Client: The target is casein kinase II subunit alpha, a protein kinase, and the binder is a 63-residue miniprotein.
Target sequence: MARVYTNVNESLGPGWYDYERLHIDWNVPDRYEIVRRVGGGKYSEVFEGIDMSNEDTCIIKVLKPVSKKKIKREIKILRNLTGGPNIVSLLDVVRDPLSRTNSLITEYVENVDWKELFPTLTELEIKNYVFQLLKALDFVHSRGVMHRDVKPGNIMYNRQQRKLRLIDWGPGGILPPGHGIPHTSRVTILQGP
Starting binder sequence: LEFLFRFIRYLRGRTRRLAVSVLLDQYRSFLRTARSDDEARAITRFVRRLERALEDDDDDDDD

Modelled complex:
């Protein structure tokens, strides 16, 4: 427990802050099958899918053509944060050899419209939501990462399980070296734009 | 702390009031355990901003 970020920082070494040199071993996409489209936008198309090796449901985020820097940055952030409290888990990275399309495979998180969800939440559920969000952001900041787009649309909340996941790390950033490691019991103040 | 304020702006009515109240409780608790004068001042400023946000909502919620 006292070693939450030393292993991540040590494994990253001097190359942690230069994600352009990140080495990615892309797997083949044959393991995953698309079930339905669940979202998308300017930079990606998001699908519900199945991991054929174990029949688990997953999310397949098919990346539109963007700079290799942005792809490497998102993968680096997700790898550094996976396993943290209330952080969406990166399971795999795949590239279609024919189309050369890159995709990120993450744990399945039910996509619920927050505008429909929030009016139905009880006081206790809102407390739980905010508390889990604070825990996720505290962990993220302790790792020198900023989400940069914290909004309800990037926060998945499964009401039945009371499970929160912070998603869409594409716009995130990595703090430069020389910053102190924040105290894990405190919320770090982010710089404005 | 500014990101939390931006997050609150997406919320409306009852949901916003409850979220602000939860944040107030948490940061008032953090203030009691602040480790430095600088931390205490930053938390105090944030708490005052949350309190002002709650008062503005009360004025807007006539229903």
How does the starting design sit?

Consultant: Its first two helices lie against target helices spanning roughly Trp114 to His141, and against the nearby stretch from Lys151 to Ile155. Binder Phe7 reaches Tyr129, Leu133, Lys151, Pro152 and Ile155, with Tyr10 beside it on Lys151 and Pro152. From helix 2, Leu18, Val22 and Leu23 cover a greasy strip including Ile126, Val130 and Leu134, while Arg14 hydrogen-bonds to the backbone of Leu121. Structures and outcomes alike are computed, not measured, so experiments could show different binding.

Client: Say we engineer Phe7→Met and Ala34→Gly into the binder. Phe7 is the helix 1 residue you just described; Ala34 is in a loop, with no steady target contact. Gain, loss, or no real change in predicted binding?

Consultant: Loss, a plain one in the predictions, so the parent sequence stays as it is. The model settles on no reliable placement for this variant, so its new contacts can't be read. Losing an aromatic ring from a largely nonpolar site may contribute, but the two substitutions aren't separated.

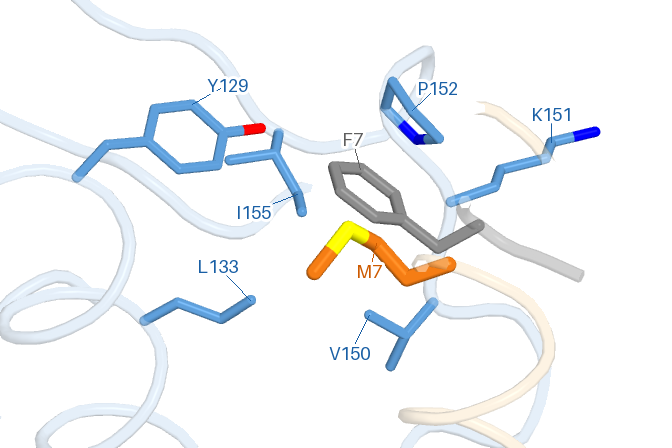
Phe7→Met, with the old side chain in gray, the new one in orange, and target residues including Tyr129, Leu133 and Pro152 in blue. In every panel, a dashed line is a polar contact in that particular model; the text goes by what most predictions agree on, which may be fewer bonds.

Client: How's predicted binding affected by Thr15→Val and Ala19→Val, both in helix 2? Thr15 rests against target Phe118 and hydrogen-bonds to its backbone; Ala19 only grazes Ile126 and Val130.

Consultant: Positively, by a plain margin in the model, and both substitutions join the parent sequence. Val15 keeps Phe118 but gives up the hydrogen bond, while Val19 now sits firmly against Val130. The added nonpolar surface probably outweighs the lost polar contact, though the pair can't be split.

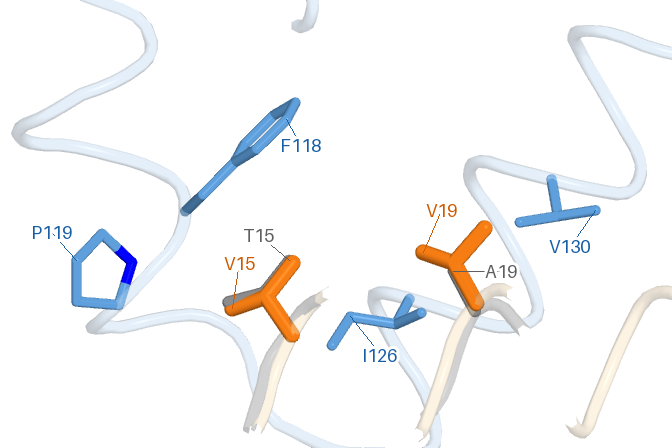
Thr15→Val and Ala19→Val, shown with target residues Phe118, Pro119, Ile126 and Val130.

Client: Is the Leu1→Met, Phe3→Glu variant a weaker or stronger partner for the target, as modelled? Leu1, at the loose start of the chain, touches Thr184. Phe3, in helix 1, lies on Leu137, His141 and Ser185.

Consultant: Stronger, it appears, with a large predicted improvement; both substitutions are carried forward. Glu3 hydrogen-bonds to His141 and to the backbone of His147 and Arg148, and also contacts Met146 and Val150. Met1 holds no steady contact. The binder shifts slightly, and a polar, charged side chain plausibly suits this more polar edge, although Leu1→Met came along with it.

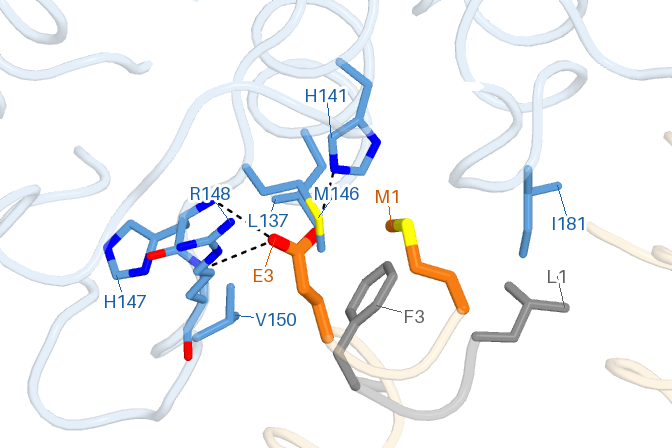
Phe3→Glu and Leu1→Met, shown with target residues including His141, Met146, His147 and Arg148.

Client: Is the effect of Leu18→Ile with Gln26→Glu on predicted affinity positive, negative, or null? Both are in helix 2. Leu18 covers Glu123 and Ile126; Gln26 skims Phe131, Leu134 and Val187.

Consultant: Null, or near enough, in the predictions, so the parent sequence is unchanged. Ile18 covers the same two residues, and Glu26 settles against Phe131. Isoleucine matches leucine in size and greasiness, which fits the flat result.

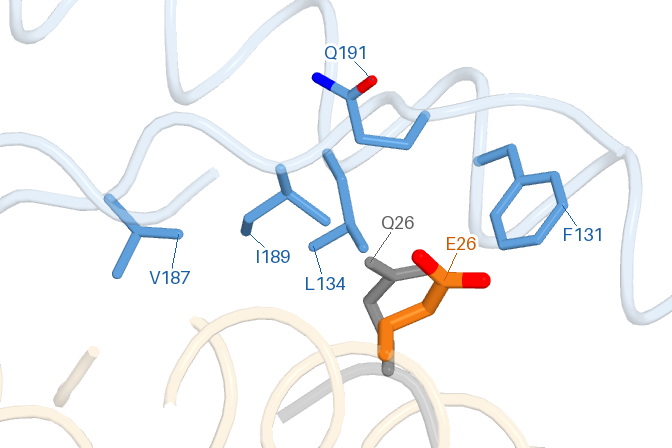
Gln26→Glu, shown with target residues including Phe131, Leu134 and Val187.

Client: Say we engineer Leu18→Ile and Val22→Ile into the binder. Leu18 is as before; Val22, also in helix 2, contacts Lys127, Val130 and Phe131. Gain, loss, or no real change in predicted binding?

Consultant: No real change is expected, and neither substitution is kept. Ile18 holds its contacts, and Ile22 keeps all of Val22's while adding Ile126. That extra contact comes as Phe7 loses Phe118 and Phe30 loses Val187, which may balance it out.

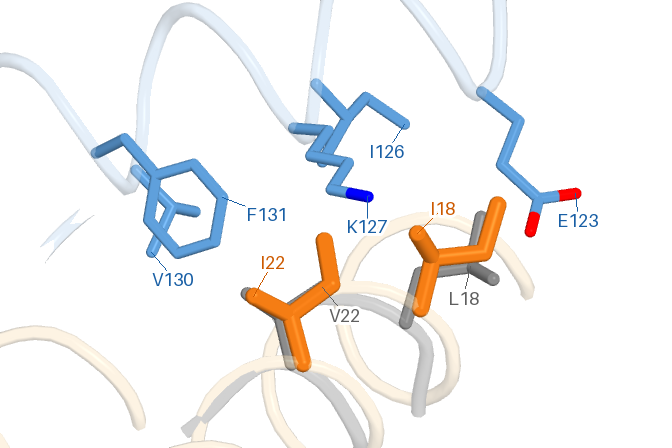
Val22→Ile and Leu18→Ile, shown with target residues Glu123, Ile126, Lys127, Val130 and Phe131.

Client: How's predicted binding affected by Arg6→Ser and Asp38→Tyr? Arg6, in helix 1, brushes Arg148 and Val150; Asp38, in helix 3, brushes the target's Met1.

Consultant: It isn't, really, according to the model, and the parent sequence stands. Ser6 still grazes Val150, and Tyr38 grazes His183 instead. Neither position has much contact before or after, which likely explains the small effect.

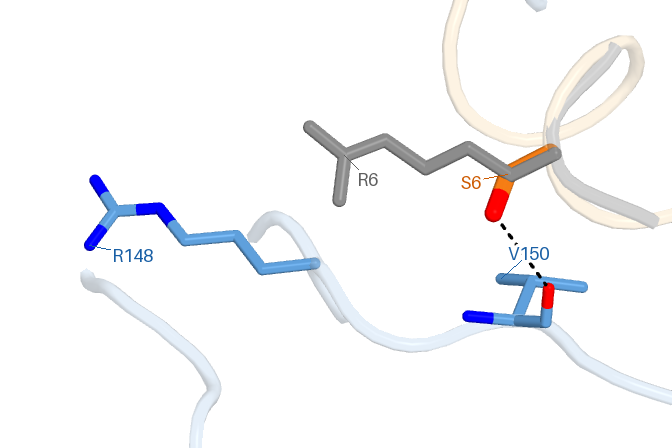
Arg6→Ser, shown with target residues Arg148 and Val150.

Client: Is the Val15→Ile, Phe30→Asn, Phe46→Thr variant a weaker or stronger partner, as modelled? Val15 lies on Phe118, and Phe30, late in helix 2, on Val187. Phe46, in helix 3, has no steady target contact.

Consultant: Weaker, it appears, by a large predicted margin, and all three are dropped. The binder takes up a different pose: Ile15 now meets Lys127 and Val130, Asn30 only skims Arg148, and Thr46 still touches nothing steadily. With the whole arrangement changed, no single substitution can be blamed.

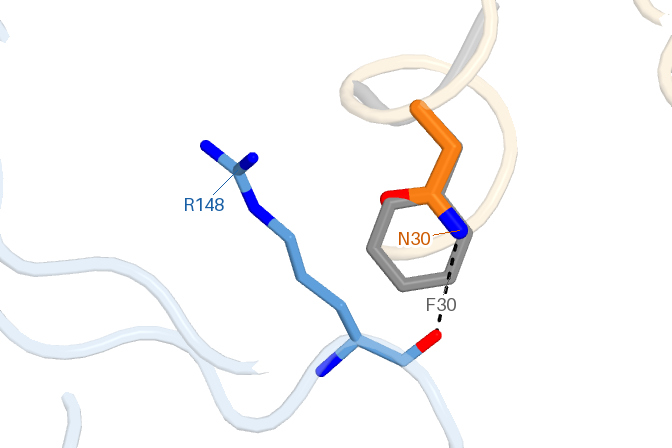
Phe30→Asn near target residue Arg148, with the old binder laid onto the new pose.

Client: Is the effect of Met1→Arg with Arg14→Leu on predicted affinity positive, negative, or null? Met1 has no steady contact, while Arg14, at the start of helix 2, hydrogen-bonds to the backbone of Pro119 and Leu121.

Consultant: Negative, and strongly so in the predictions; the parent sequence is kept. The model finds no dependable placement, so there are no new contacts to trust. Leucine's side chain cannot form arginine's hydrogen bonds, a likely part of the loss, but Met1→Arg may matter too.

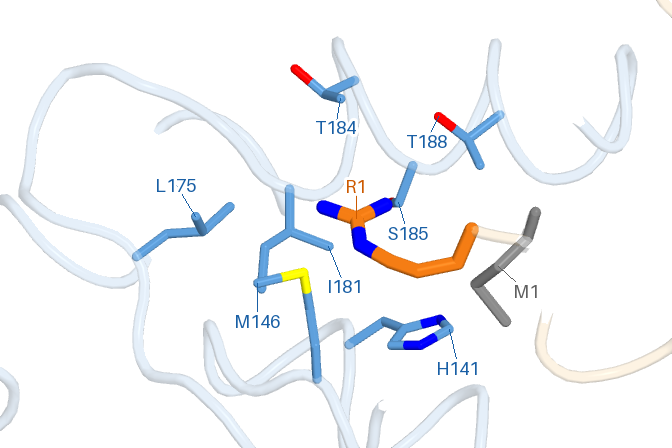
Met1→Arg, shown with target residues including His141, Met146, Thr184 and Ser185.

Client: Say we engineer Phe7→Leu and Tyr10→Leu into helix 1. Phe7 now touches Phe118, Tyr129, Leu133, Val150, Lys151, Pro152 and Ile155; Tyr10 touches Trp114, Lys151 and Pro152. Gain, loss, or no real change in predicted binding?

Consultant: Loss, and a large one in the model, so both aromatics stay in the parent sequence. Leu7 keeps only Lys151, Pro152 and Ile155, and Leu10 loses Trp114. Leucine is smaller and has no ring, so it probably fills this site less well.

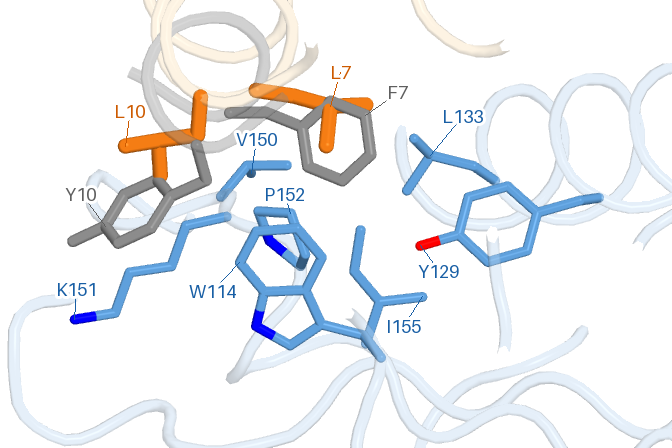
Phe7→Leu and Tyr10→Leu, shown with target residues including Trp114, Tyr129, Leu133 and Pro152.

Client: How's predicted binding affected by Gln26→Glu, Phe30→Arg and Ile43→Tyr? Gln26 skims Phe131, Leu134 and Val187; Phe30 lies on Val187; Ile43, in helix 3, has no steady target contact.

Consultant: Positively, by a plain predicted margin, and all three enter the parent sequence. Glu26 rests on Phe131, Arg30 forms a salt bridge with Asp138 and touches the target's Met1, and Tyr43 hydrogen-bonds to the backbone of Ala2. Arg30's opposite charge to Asp138 is a plausible contributor, but the three aren't tested separately.

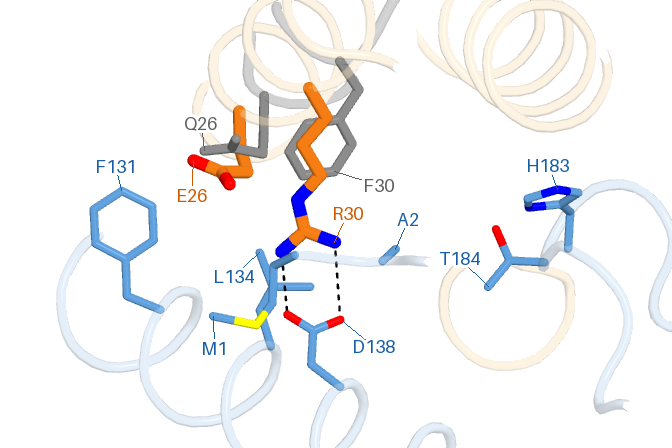
Phe30→Arg and Gln26→Glu, shown with target residues including Met1, Phe131 and Asp138.

Client: Is the Glu3→Tyr, Glu39→Gly variant a weaker or stronger partner, as modelled? Glu3 has the hydrogen bonds to His141 and the His147–Arg148 backbone; Glu39, in helix 3, forms a salt bridge with the target's Arg3.

Consultant: Apparently neither, so the parent sequence holds. Tyr3 trades the hydrogen bonds for contact with Leu137, His141 and Val150, while Gly39 loses the salt bridge. Tyrosine's broad ring may make up for the lost polar contacts.

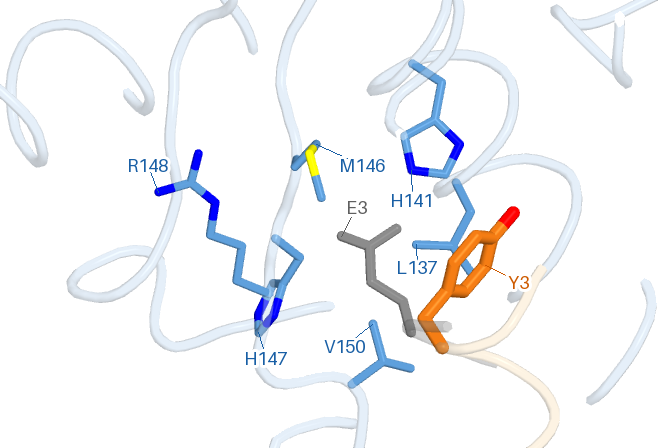
Glu3→Tyr, shown with target residues including Leu137, His141, His147 and Val150.

Client: Is the effect of Phe7→Met, Leu18→Val and Leu23→Phe on predicted affinity positive, negative, or null? Phe7 and Leu18 are as described; Leu23, in helix 2, covers Val130 and Leu134.

Consultant: Negative, plainly so in the predictions, and none is adopted. Met7 keeps most of its neighbors but loses Phe118, while Val18 and Phe23 touch the same residues as before. The missing aromatic ring at position 7 is one possible reason, but the contacts alone don't settle it.

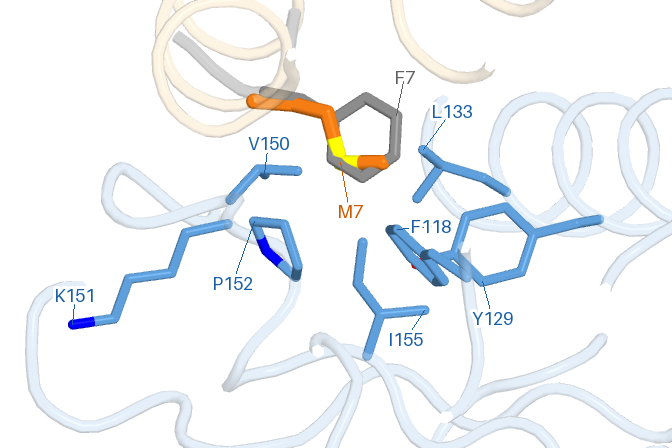
Phe7→Met, shown with target residues including Phe118, Tyr129, Leu133 and Pro152.

Client: Say we engineer Arg6→Lys, Val22→Trp and Arg30→Tyr into the binder. Arg6 grazes Arg148 and Val150, Val22 covers Lys127, Val130 and Phe131, and Arg30 pairs with Asp138. Gain, loss, or no real change in predicted binding?

Consultant: Loss, a large one by the model's reckoning, and the parent sequence is retained. Lys6 gains a hydrogen bond to the backbone of Arg148, but Trp22 loses Phe131 and Tyr30 has no steady contact. Tyrosine lacks the positive charge to pair with Asp138, which likely hurts, though bulky Trp22 may share the blame.

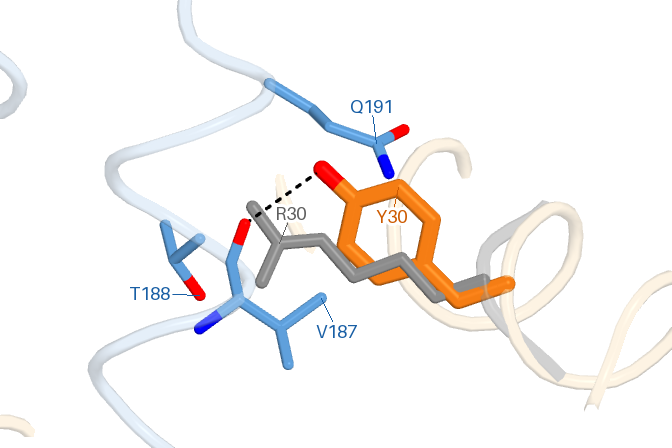
Arg30→Tyr near target residues Val187, Thr188 and Gln191, with the old binder laid onto the new pose.

Client: How's predicted binding affected by Met1→Asn, Tyr27→Asn and Asp38→Glu? Met1 has no steady contact, Tyr27, in helix 2, grazes Leu134, and Asp38 grazes His183 and Arg186.

Consultant: Negatively, and by a large predicted margin; all three are rejected. Asn1 and Asn27 only skim the target's first residues, and Glu38 touches nothing steadily. The contacts don't explain so large a drop.

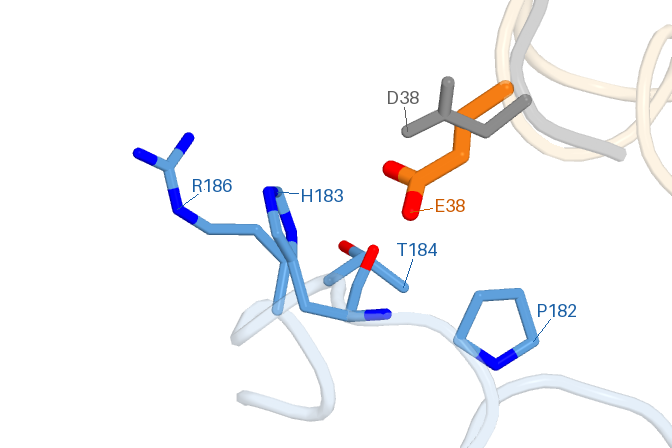
Asp38→Glu, shown with target residues Pro182, His183, Thr184 and Arg186.

Client: Is the Met1→Phe, Glu2→Ile, Glu39→Thr variant a weaker or stronger partner, as modelled? Met1 has no steady contact, Glu2, in helix 1, grazes Val187, and Glu39 pairs with Arg3.

Consultant: Weaker, it appears, with a large predicted loss, so the parent sequence is unchanged. Phe1 merely grazes Thr188, Ile2 has no steady contact, and Thr39 loses the salt bridge. That loss can't be the whole story, since Glu39→Gly also removes it in a variant that holds level.

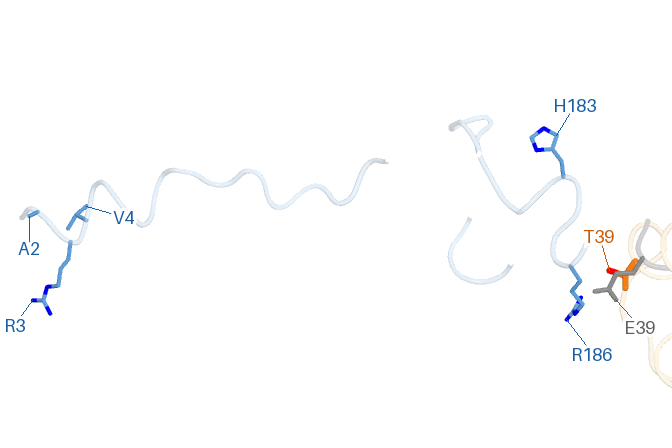
Glu39→Thr, shown with target residues including Ala2, Arg3 and Arg186.

Client: Which design comes out on top?

Consultant: The parent sequence formed by Gln26→Glu, Phe30→Arg and Ile43→Tyr, on top of the earlier Leu1→Met, Phe3→Glu, Thr15→Val and Ala19→Val. It is predicted to be far better than the starting design.
Final binder sequence: MEELFRFIRYLRGRVRRLVVSVLLDEYRSRLRTARSDDEARAYTRFVRRLERALEDDDDDDDD

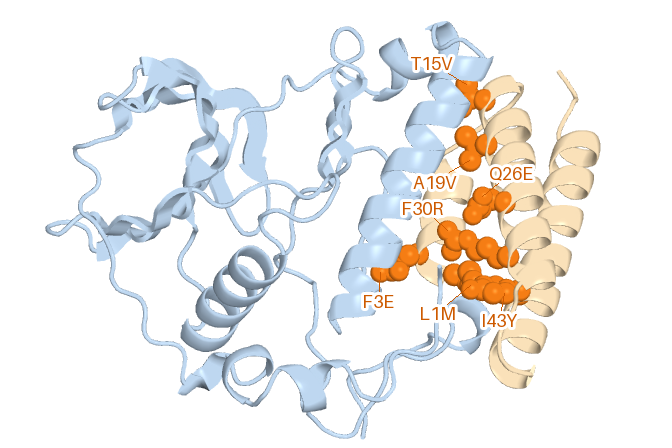
The whole final complex, with the target in pale blue, the binder in pale orange, and side chains that differ from the start as orange spheres.

Client: What does this target want from a binder?

Consultant: The predictions favor aromatic side chains at positions 7 and 10, against the surface from Trp114 and Phe118 to Ile155. Methionine at 7 appears in two weaker variants and leucine in another, always with other substitutions. Along helix 2, they favor compact nonpolar residues at 15, 18, 19, 22 and 23; isoleucine is tolerated at 18 and 22, while tryptophan at 22 appears only in a losing combination.

Around that core, polar groups seem useful where they have a partner: Arg14 for the Leu121 backbone, Arg30 for Asp138, and Tyr43 for the Ala2 backbone. Position 3 accepts glutamate or, apparently, tyrosine. Glu26 looks harmless at worst, and the value of Glu39 is unclear. What to avoid, on this evidence, is shrinking the aromatics, removing Arg14's hydrogen-bonding ability, or giving up Arg30's charge. Changes at position 1 also deserve caution: arginine, asparagine and phenylalanine each appear in a much weaker variant, though never alone.